# A minibinder against an RNase H type-1 domain

The target is an RNase H type-1 domain-containing protein from the Patescibacteria group.

Target sequence: MSKIRIFSDGAARGNPGPSAVGIVIETERGKRTYREFIGYATNNEAEYKALIFALQKVKLISGKAKSKKLSLDCFLDSELIVKQLNHKYKVLEENIQKYFLLLWNLSTDFKEVKYSHIPRSKNSEADRLANLALDEATRAQSRIF

Starting binder: QPKELSDEEVREQLRYFVAYAIRAYRRDGNPDRIQIYYDELKEFAKKHISSPAKRKEVLKLFLEAVAKLIKERQ

The predicted pose of the binder on its target:
Amino acid sequence: MSKIRIFSDGAARGNPGPSAVGIVIETERGKRTYREFIGYATNNEAEYKALIFALQKVKLISGKAKSKKLSLDCFLDSELIVKQLNHKYKVLEENIQKYFLLLWNLSTDFKEVKYSHIPRSKNSEADRLANLALDEATRAQSRIF
Amino acid sequence: QPKELSDEEVREQLRYFVAYAIRAYRRDGNPDRIQIYYDELKEFAKKHISSPAKRKEVLKLFLEAVAKLIKERQ
């Protein structure tokens, strides 16, 4: 069974503010990277949306049948969110509860999904991608009306 | 508690949604990209704009701006 490593980061300019996500997906066949503007969010909301986006990408790339055989190792630099996802902390904020449930449902499409905390220095590519998407969005919006 | 945003702050965020909807649409030509950002703008409006009339205006402005920009790029 294939194991996939995911590095994700959500970034916001303000809390809340314009937000983006950066994703690195590593498989036996190589590495794929993604970045996308995700709207107006808090830092914690952006981190959750980064994970949702990553799992959706893996499902899209692999297809439904293959996804059921995949084990995902997700790495992020938010200790709070890792502890929430690993049932060490309660999830009390209503918007976060919504994203938690979305992740719960989405993770059932895979064989296994694990979440681990890593230092920010080991998540630098996902962080760079998220900030690049924010910079791109900021430049693009300045040219609208 | 989500913050009620000023008209200028809302206009700035509207520019972000329009800009990225267009970039995503041009990337693959899929109008579903526009729907995705419209739905995100709708959620933003529910959280940060208390007036139903202003919410409808923001959504209308998004659609008008996107339609204009798609037409200009064809």
């Amino acid at each position: 069974m294939s194991k996939i490593r995911i590095f994700s980061d959500g970034a916001a300019r303000g809390n809340p503010g314009p937000s983006a996500v950066g994703i690195v997906i590593e498989t036996e066949r190589g590495k794929r990277t993604y970045r996308e503007f995700i709207g107006y969010a808090t830092n914690n909301e952006a981190e959750y949306k980064a994970l949702i986006f990553a799992l959706q990408k893996v499902k899209l790339i692999s297809g439904k049948a293959k996804s059921k055989k995949l084990s995902l190792d997700c790495f992020l630099d938010s200790e709070l969110i890792v502890k929430q996802l690993n049932h060490k902390y309660k999830v009390l904020e209503e918007n976060i509860q919504k994203y938690f449930l979305l992740l719960w449902n989405l993770s059932t499409d895979f064989k296994e999904v694990k979440y681990s905390h890593i230092p920010r220095s080991k998540n630098s590519e996902a962080d760079r991608l998220a900030n690049l998407a924010l910079d791109e969005a900021t430049r693009a919006q300045s040219r609208i009306f | 508690q989500p913050k009620e945003l000023s008209d200028e702050e809302v206009r700035e965020q509207l520019r972000y949604f329009v800009a990225y909807a267009i970039r995503a649409y041009r990337r693959d030509g899929n109008p579903d990209r526009i729907q995705i950002y419209y739905d995100e703008l709708k959620e933003f409006a529910k959280k940060h704009i208390s007036s139903p009339a202003k919410r409808k205006e923001v959504l209308k402005l998004f659609l008008e701006a996107v339609a204009k920009l798609i037409k200009e790029r064809q």

Every structure and binding outcome here is computed, and none has been measured.

## The binder's helices and N-terminal loop

Introducing K47G into the binder leaves its predicted affinity about unchanged. In the second helix, K47 forms a salt bridge with target E45 but also lies near the like-charged target K98. Glycine gives up both, so attraction and repulsion may have roughly cancelled. The starting binder stays in place.

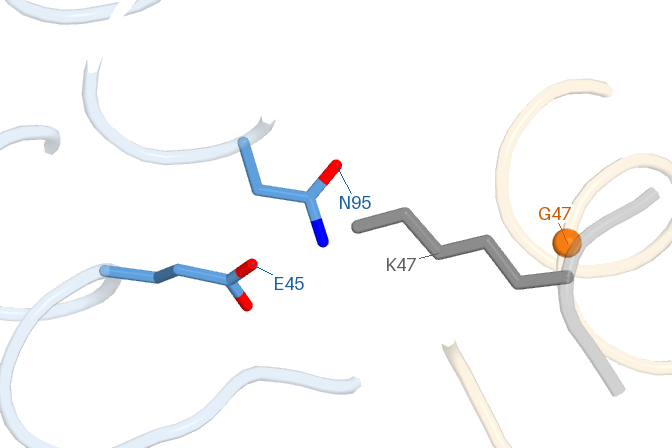
K47G near target E45 and N95, with the old side chain gray, the new one orange and target residues blue. Only one of the repeated predictions is pictured each time, with dashes for its possible hydrogen bonds; some don't hold up in repeat predictions, and the text doesn't count them.

With Y20R in the first helix, the binder is predicted to bind far more loosely. The tyrosine rests against target E36, F37 and A137, whereas the arginine candidate has no reliable docked structure. A flexible, charged chain is probably a poor substitute for a broad ring on this partly nonpolar patch.

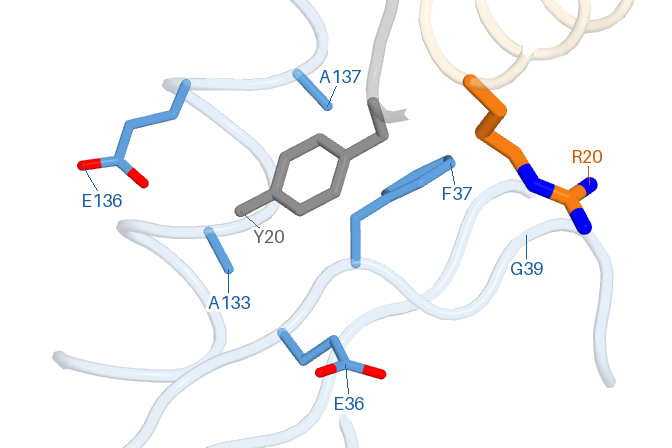
Y20R with target E36, F37, G39, A133, E136 and A137.

The candidate with L5W is a much weaker predicted hit than the starting binder. L5, in the N-terminal loop, lies against target Y40. With tryptophan the complex cannot be modelled with confidence, perhaps because the large ring does not fit where leucine does.

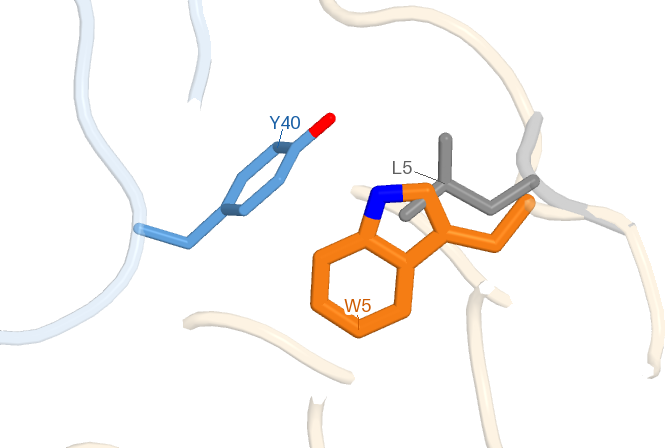
L5W beside target Y40, with the variant laid onto the earlier design's pose.

Introducing F17Y into the first helix has little effect on predicted affinity. The ring keeps its contact with target G39, and the added hydroxyl hydrogen-bonds to the backbone of target Y40. That bond may only repay the cost of taking the hydroxyl out of water. The edit is not kept.

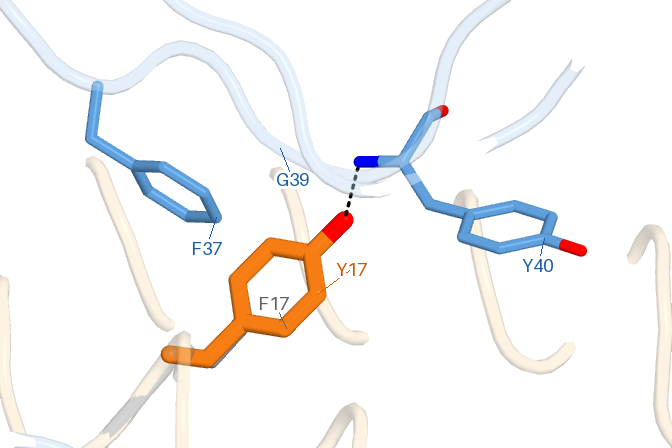
F17Y with target F37, G39 and Y40.

## Along the target's strand, from R35 to Y40

Once Y37Q is adopted in the second helix, the binder is expected to bind more tightly. Glutamine preserves tyrosine's hydrogen bonds to target E36 and the backbone of target F37, and also packs against that phenylalanine. Binder F17 now reaches target F37 and I38, and binder Y20 bonds to the backbone of target R35, although binder R15 and Y16 lose hydrogen bonds to target Q141 and T138. The smaller side chain seems to let the binder settle closer to the strand. This becomes the best design so far.

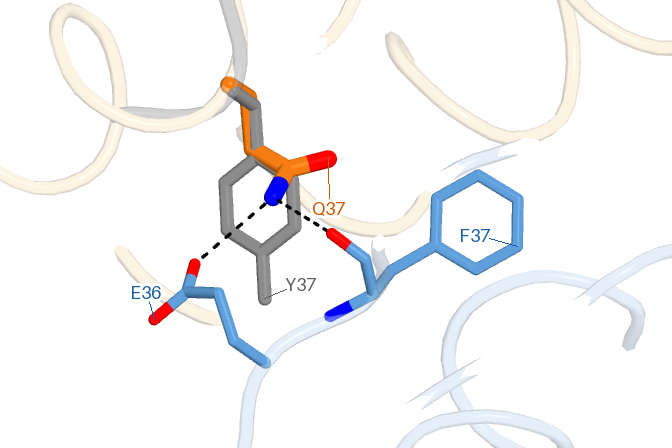
Y37Q with target E36 and F37, with the old binder laid onto the new pose.

The candidate with F17Y, now alongside Q37, is a weaker predicted hit than the best design so far. The hydroxyl again bonds to the backbone of target Y40, but the ring leaves target F37 and I38 and the binder shifts. Binder R15 and Y16 recover their hydrogen bonds, while binder Y20 loses its hold on target R35, A133 and E136. An edit that was harmless earlier apparently undoes the closer seating, so F17 stays.

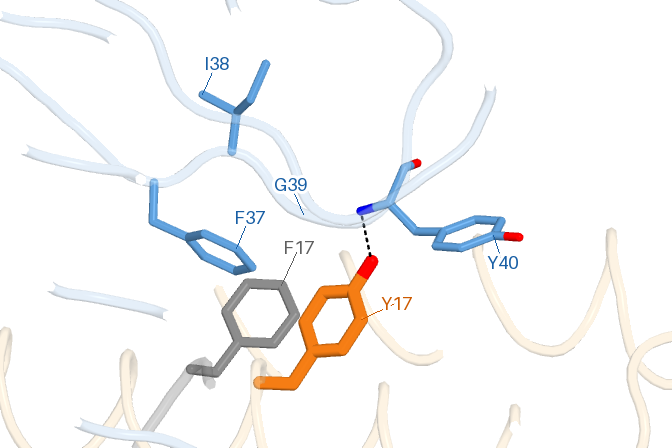
F17Y in the Q37 binder, with target F37, I38, G39 and Y40.

Introducing L5I lowers the predicted affinity. Isoleucine is as large and as nonpolar as leucine, but branches nearer the backbone, and it makes no lasting contact with target Y40. Taken with L5W, this suggests that the position depends on leucine's shape.

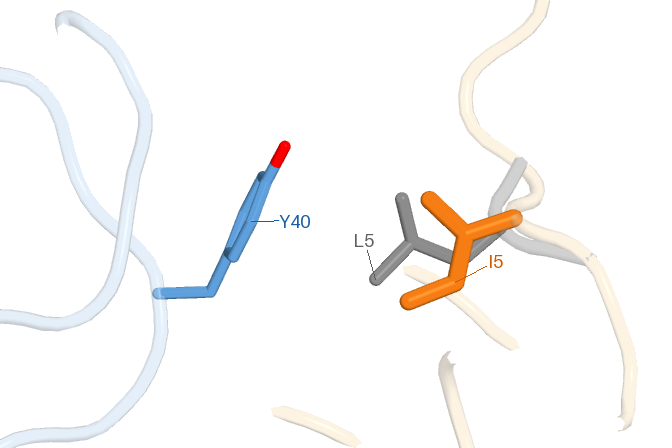
L5I beside target Y40.

## The target's C-terminal tail and strand face

With A65W in the third helix, the binder is predicted to bind more loosely. Tryptophan touches target F145, as alanine does, but binder L14 loses that same partner, and binder R23 loses a hydrogen bond to the backbone of target E136. New contacts elsewhere, including some with target Q141, evidently do not compensate. The bulky ring may crowd its neighbors, and alanine is retained.

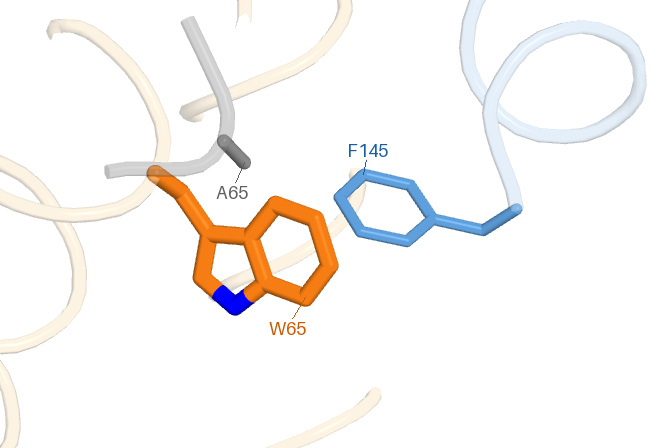
A65W beside target F145.

The candidate with E40Y is a stronger predicted hit than the best design so far. In the second helix, the glutamate forms a salt bridge with target K49 and touches target I38 and F53. Tyrosine keeps only I38 of these partners and adds target E36. A ring covering the strand may be worth more than an ion pair that competes with water. The edit is carried forward with Y37Q.

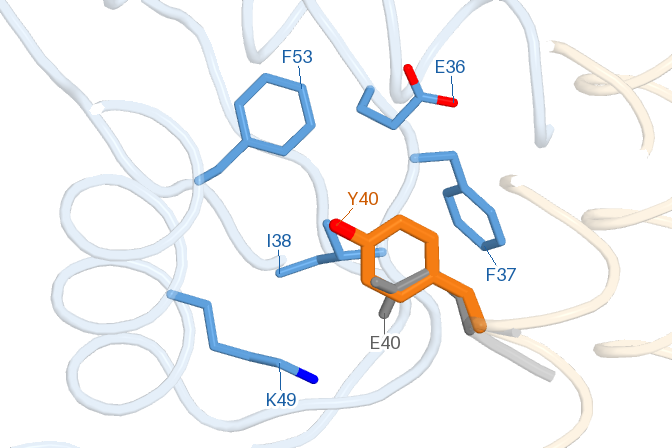
E40Y with target E36, F37, I38, K49 and F53.

Introducing L14K into the first helix leaves the predicted affinity much as it was. Lysine abandons leucine's contact with target F145, and binder V18 and A65 lose contacts with target I144 and F145, respectively. This packing against the tail appears to contribute little. The edit is not adopted.

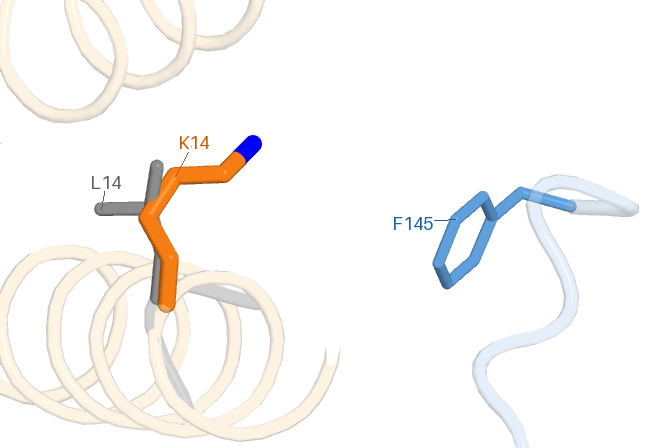
L14K beside target F145.

With Q37K, the binder is expected to bind far more loosely. Glutamine hydrogen-bonds to target E36 and the backbone of target F37, while the lysine candidate yields no dependable binding pose. Lysine could in principle pair with E36, but it cannot accept a hydrogen bond, and its charge may be costly so close to the strand.

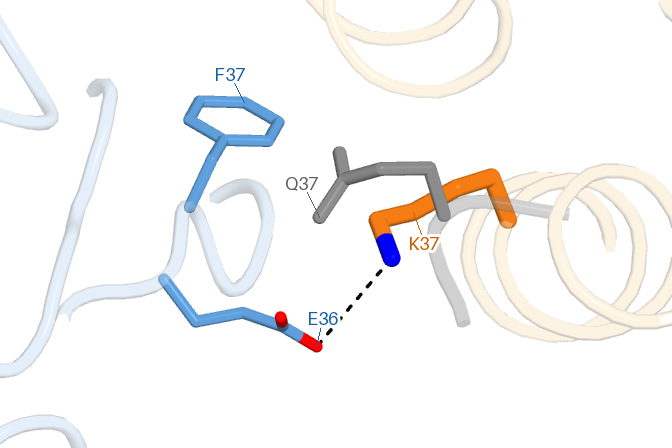
Q37K with target E36 and F37.

The candidate with L69A is a predicted hit comparable to the best design so far. Shortening this third-helix side chain removes its contact with target I144, while binder K47 gains a hydrogen bond to target Y99. Either the changes balance or this tail contact matters little. Leucine remains.

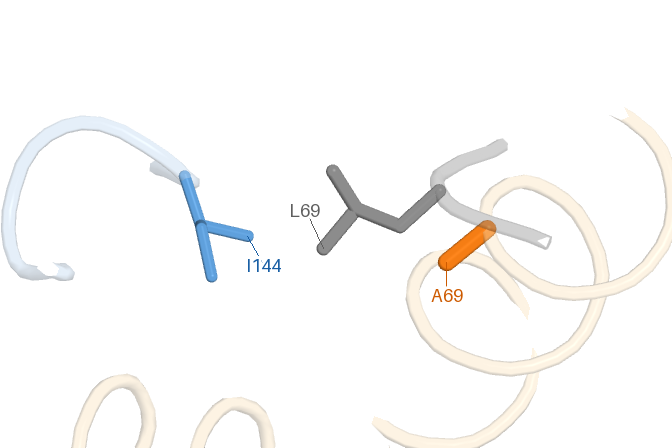
L69A beside target I144.

Introducing L14M makes no clear difference to predicted affinity. Methionine keeps the contact with target F145, which binder R11 and R15 also gain new contacts with, while binder V18 leaves target I144. As with lysine here, rearranging the tail seems to matter little, and the edit is set aside.

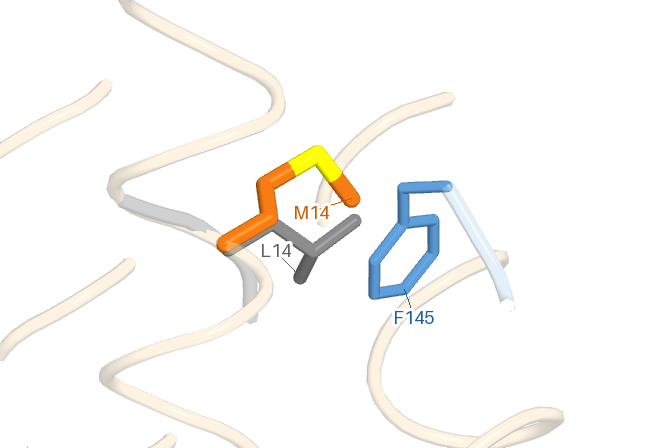
L14M beside target F145.

## Around target F37 and Y40

Once Q13M is adopted in the first helix, the binder is predicted to bind more tightly. Glutamine touches only target Y40, whereas methionine lies across target F37, G39 and Y40, though binder V18 loses target I144. A flexible, nonpolar chain probably suits this surface, where glycine leaves room between aromatic residues. The edit joins Y37Q and E40Y in the best design so far.

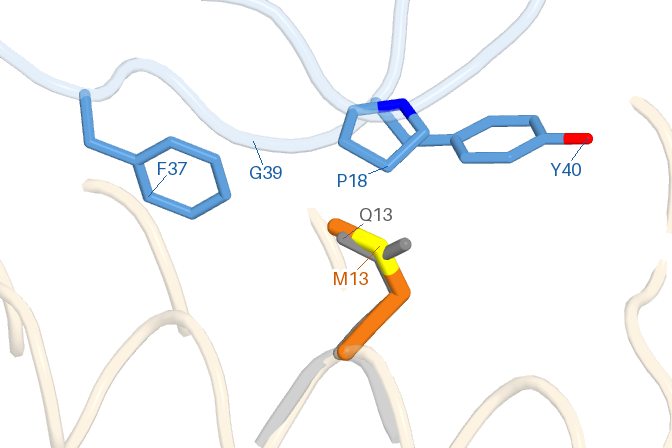
Q13M with target P18, F37, G39 and Y40.

The candidate with Q37F is a far weaker predicted hit than the best design so far. Phenylalanine forms neither of glutamine's hydrogen bonds and only grazes target F37. Binder M13 loses that residue too, and binder Y20 loses its bond to target R35, while binder R15 gains contacts with the tail. Since tyrosine was workable here, the missing polar group is a likelier cause than the ring alone.

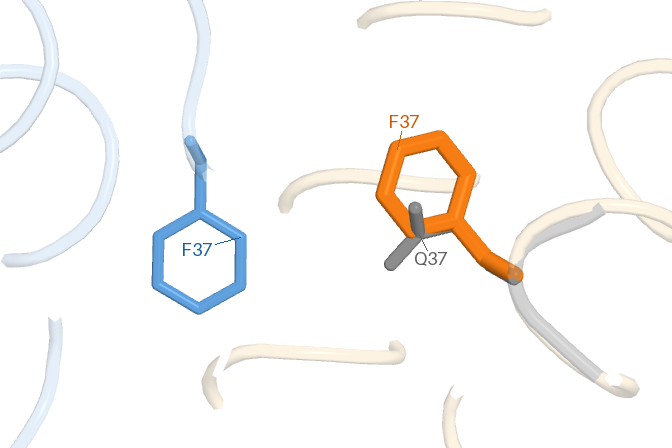
Q37F beside target F37, with the old binder laid onto the new pose.

Introducing K3Q into the N-terminal loop leaves the predicted affinity about the same. Lysine has no persistent partner, and glutamine merely brushes target P16 and Y40, presumably too lightly to matter. The edit is not kept.

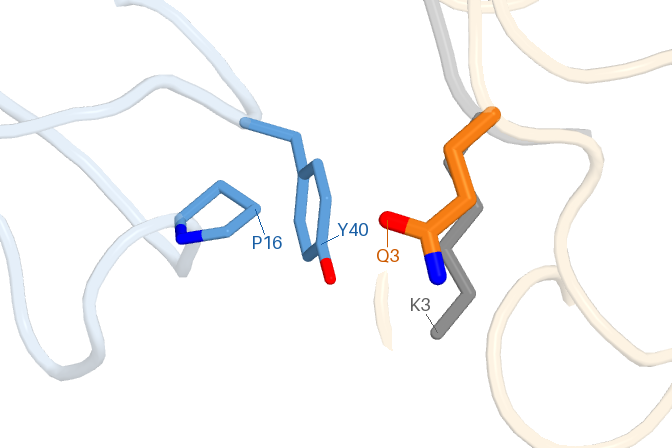
K3Q near target P16 and Y40.

## The interface as a whole

The best design overall carries Q13M, Y37Q and E40Y. It has a confidently modelled interface and is predicted to bind far better than the starting binder.

Final binder: QPKELSDEEVREMLRYFVAYAIRAYRRDGNPDRIQIQYDYLKEFAKKHISSPAKRKEVLKLFLEAVAKLIKERQ

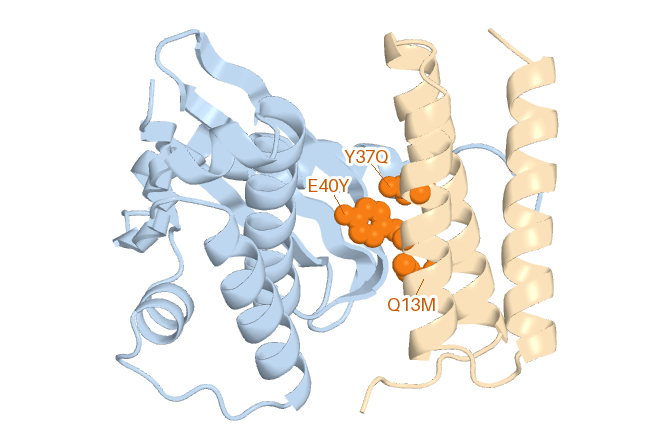
The whole final complex, with the target pale blue, the binder pale orange and the side chains that differ from the start as orange spheres.

The predictions favor a binder seated closely along the target's strand from R35 to Y40. Binder position 37 does best with a compact, neutral side chain that hydrogen-bonds to target E36 and the backbone of target F37. Around it, they favor methionine at binder position 13, phenylalanine at 17 and tyrosine at 40 to cover the strand. Tyrosine at 20 spans the strand and the target helix bearing A137, and leucine at 5 fits against target Y40.

Binder positions 3, 14, 47 and 69 tolerate the substitutions tried, and extra contacts with the target's tail bring no predicted gain. The changes to avoid are lysine or phenylalanine at 37, arginine at 20, tryptophan or isoleucine at 5, tryptophan at 65, and tyrosine at 17 once Q37 is present.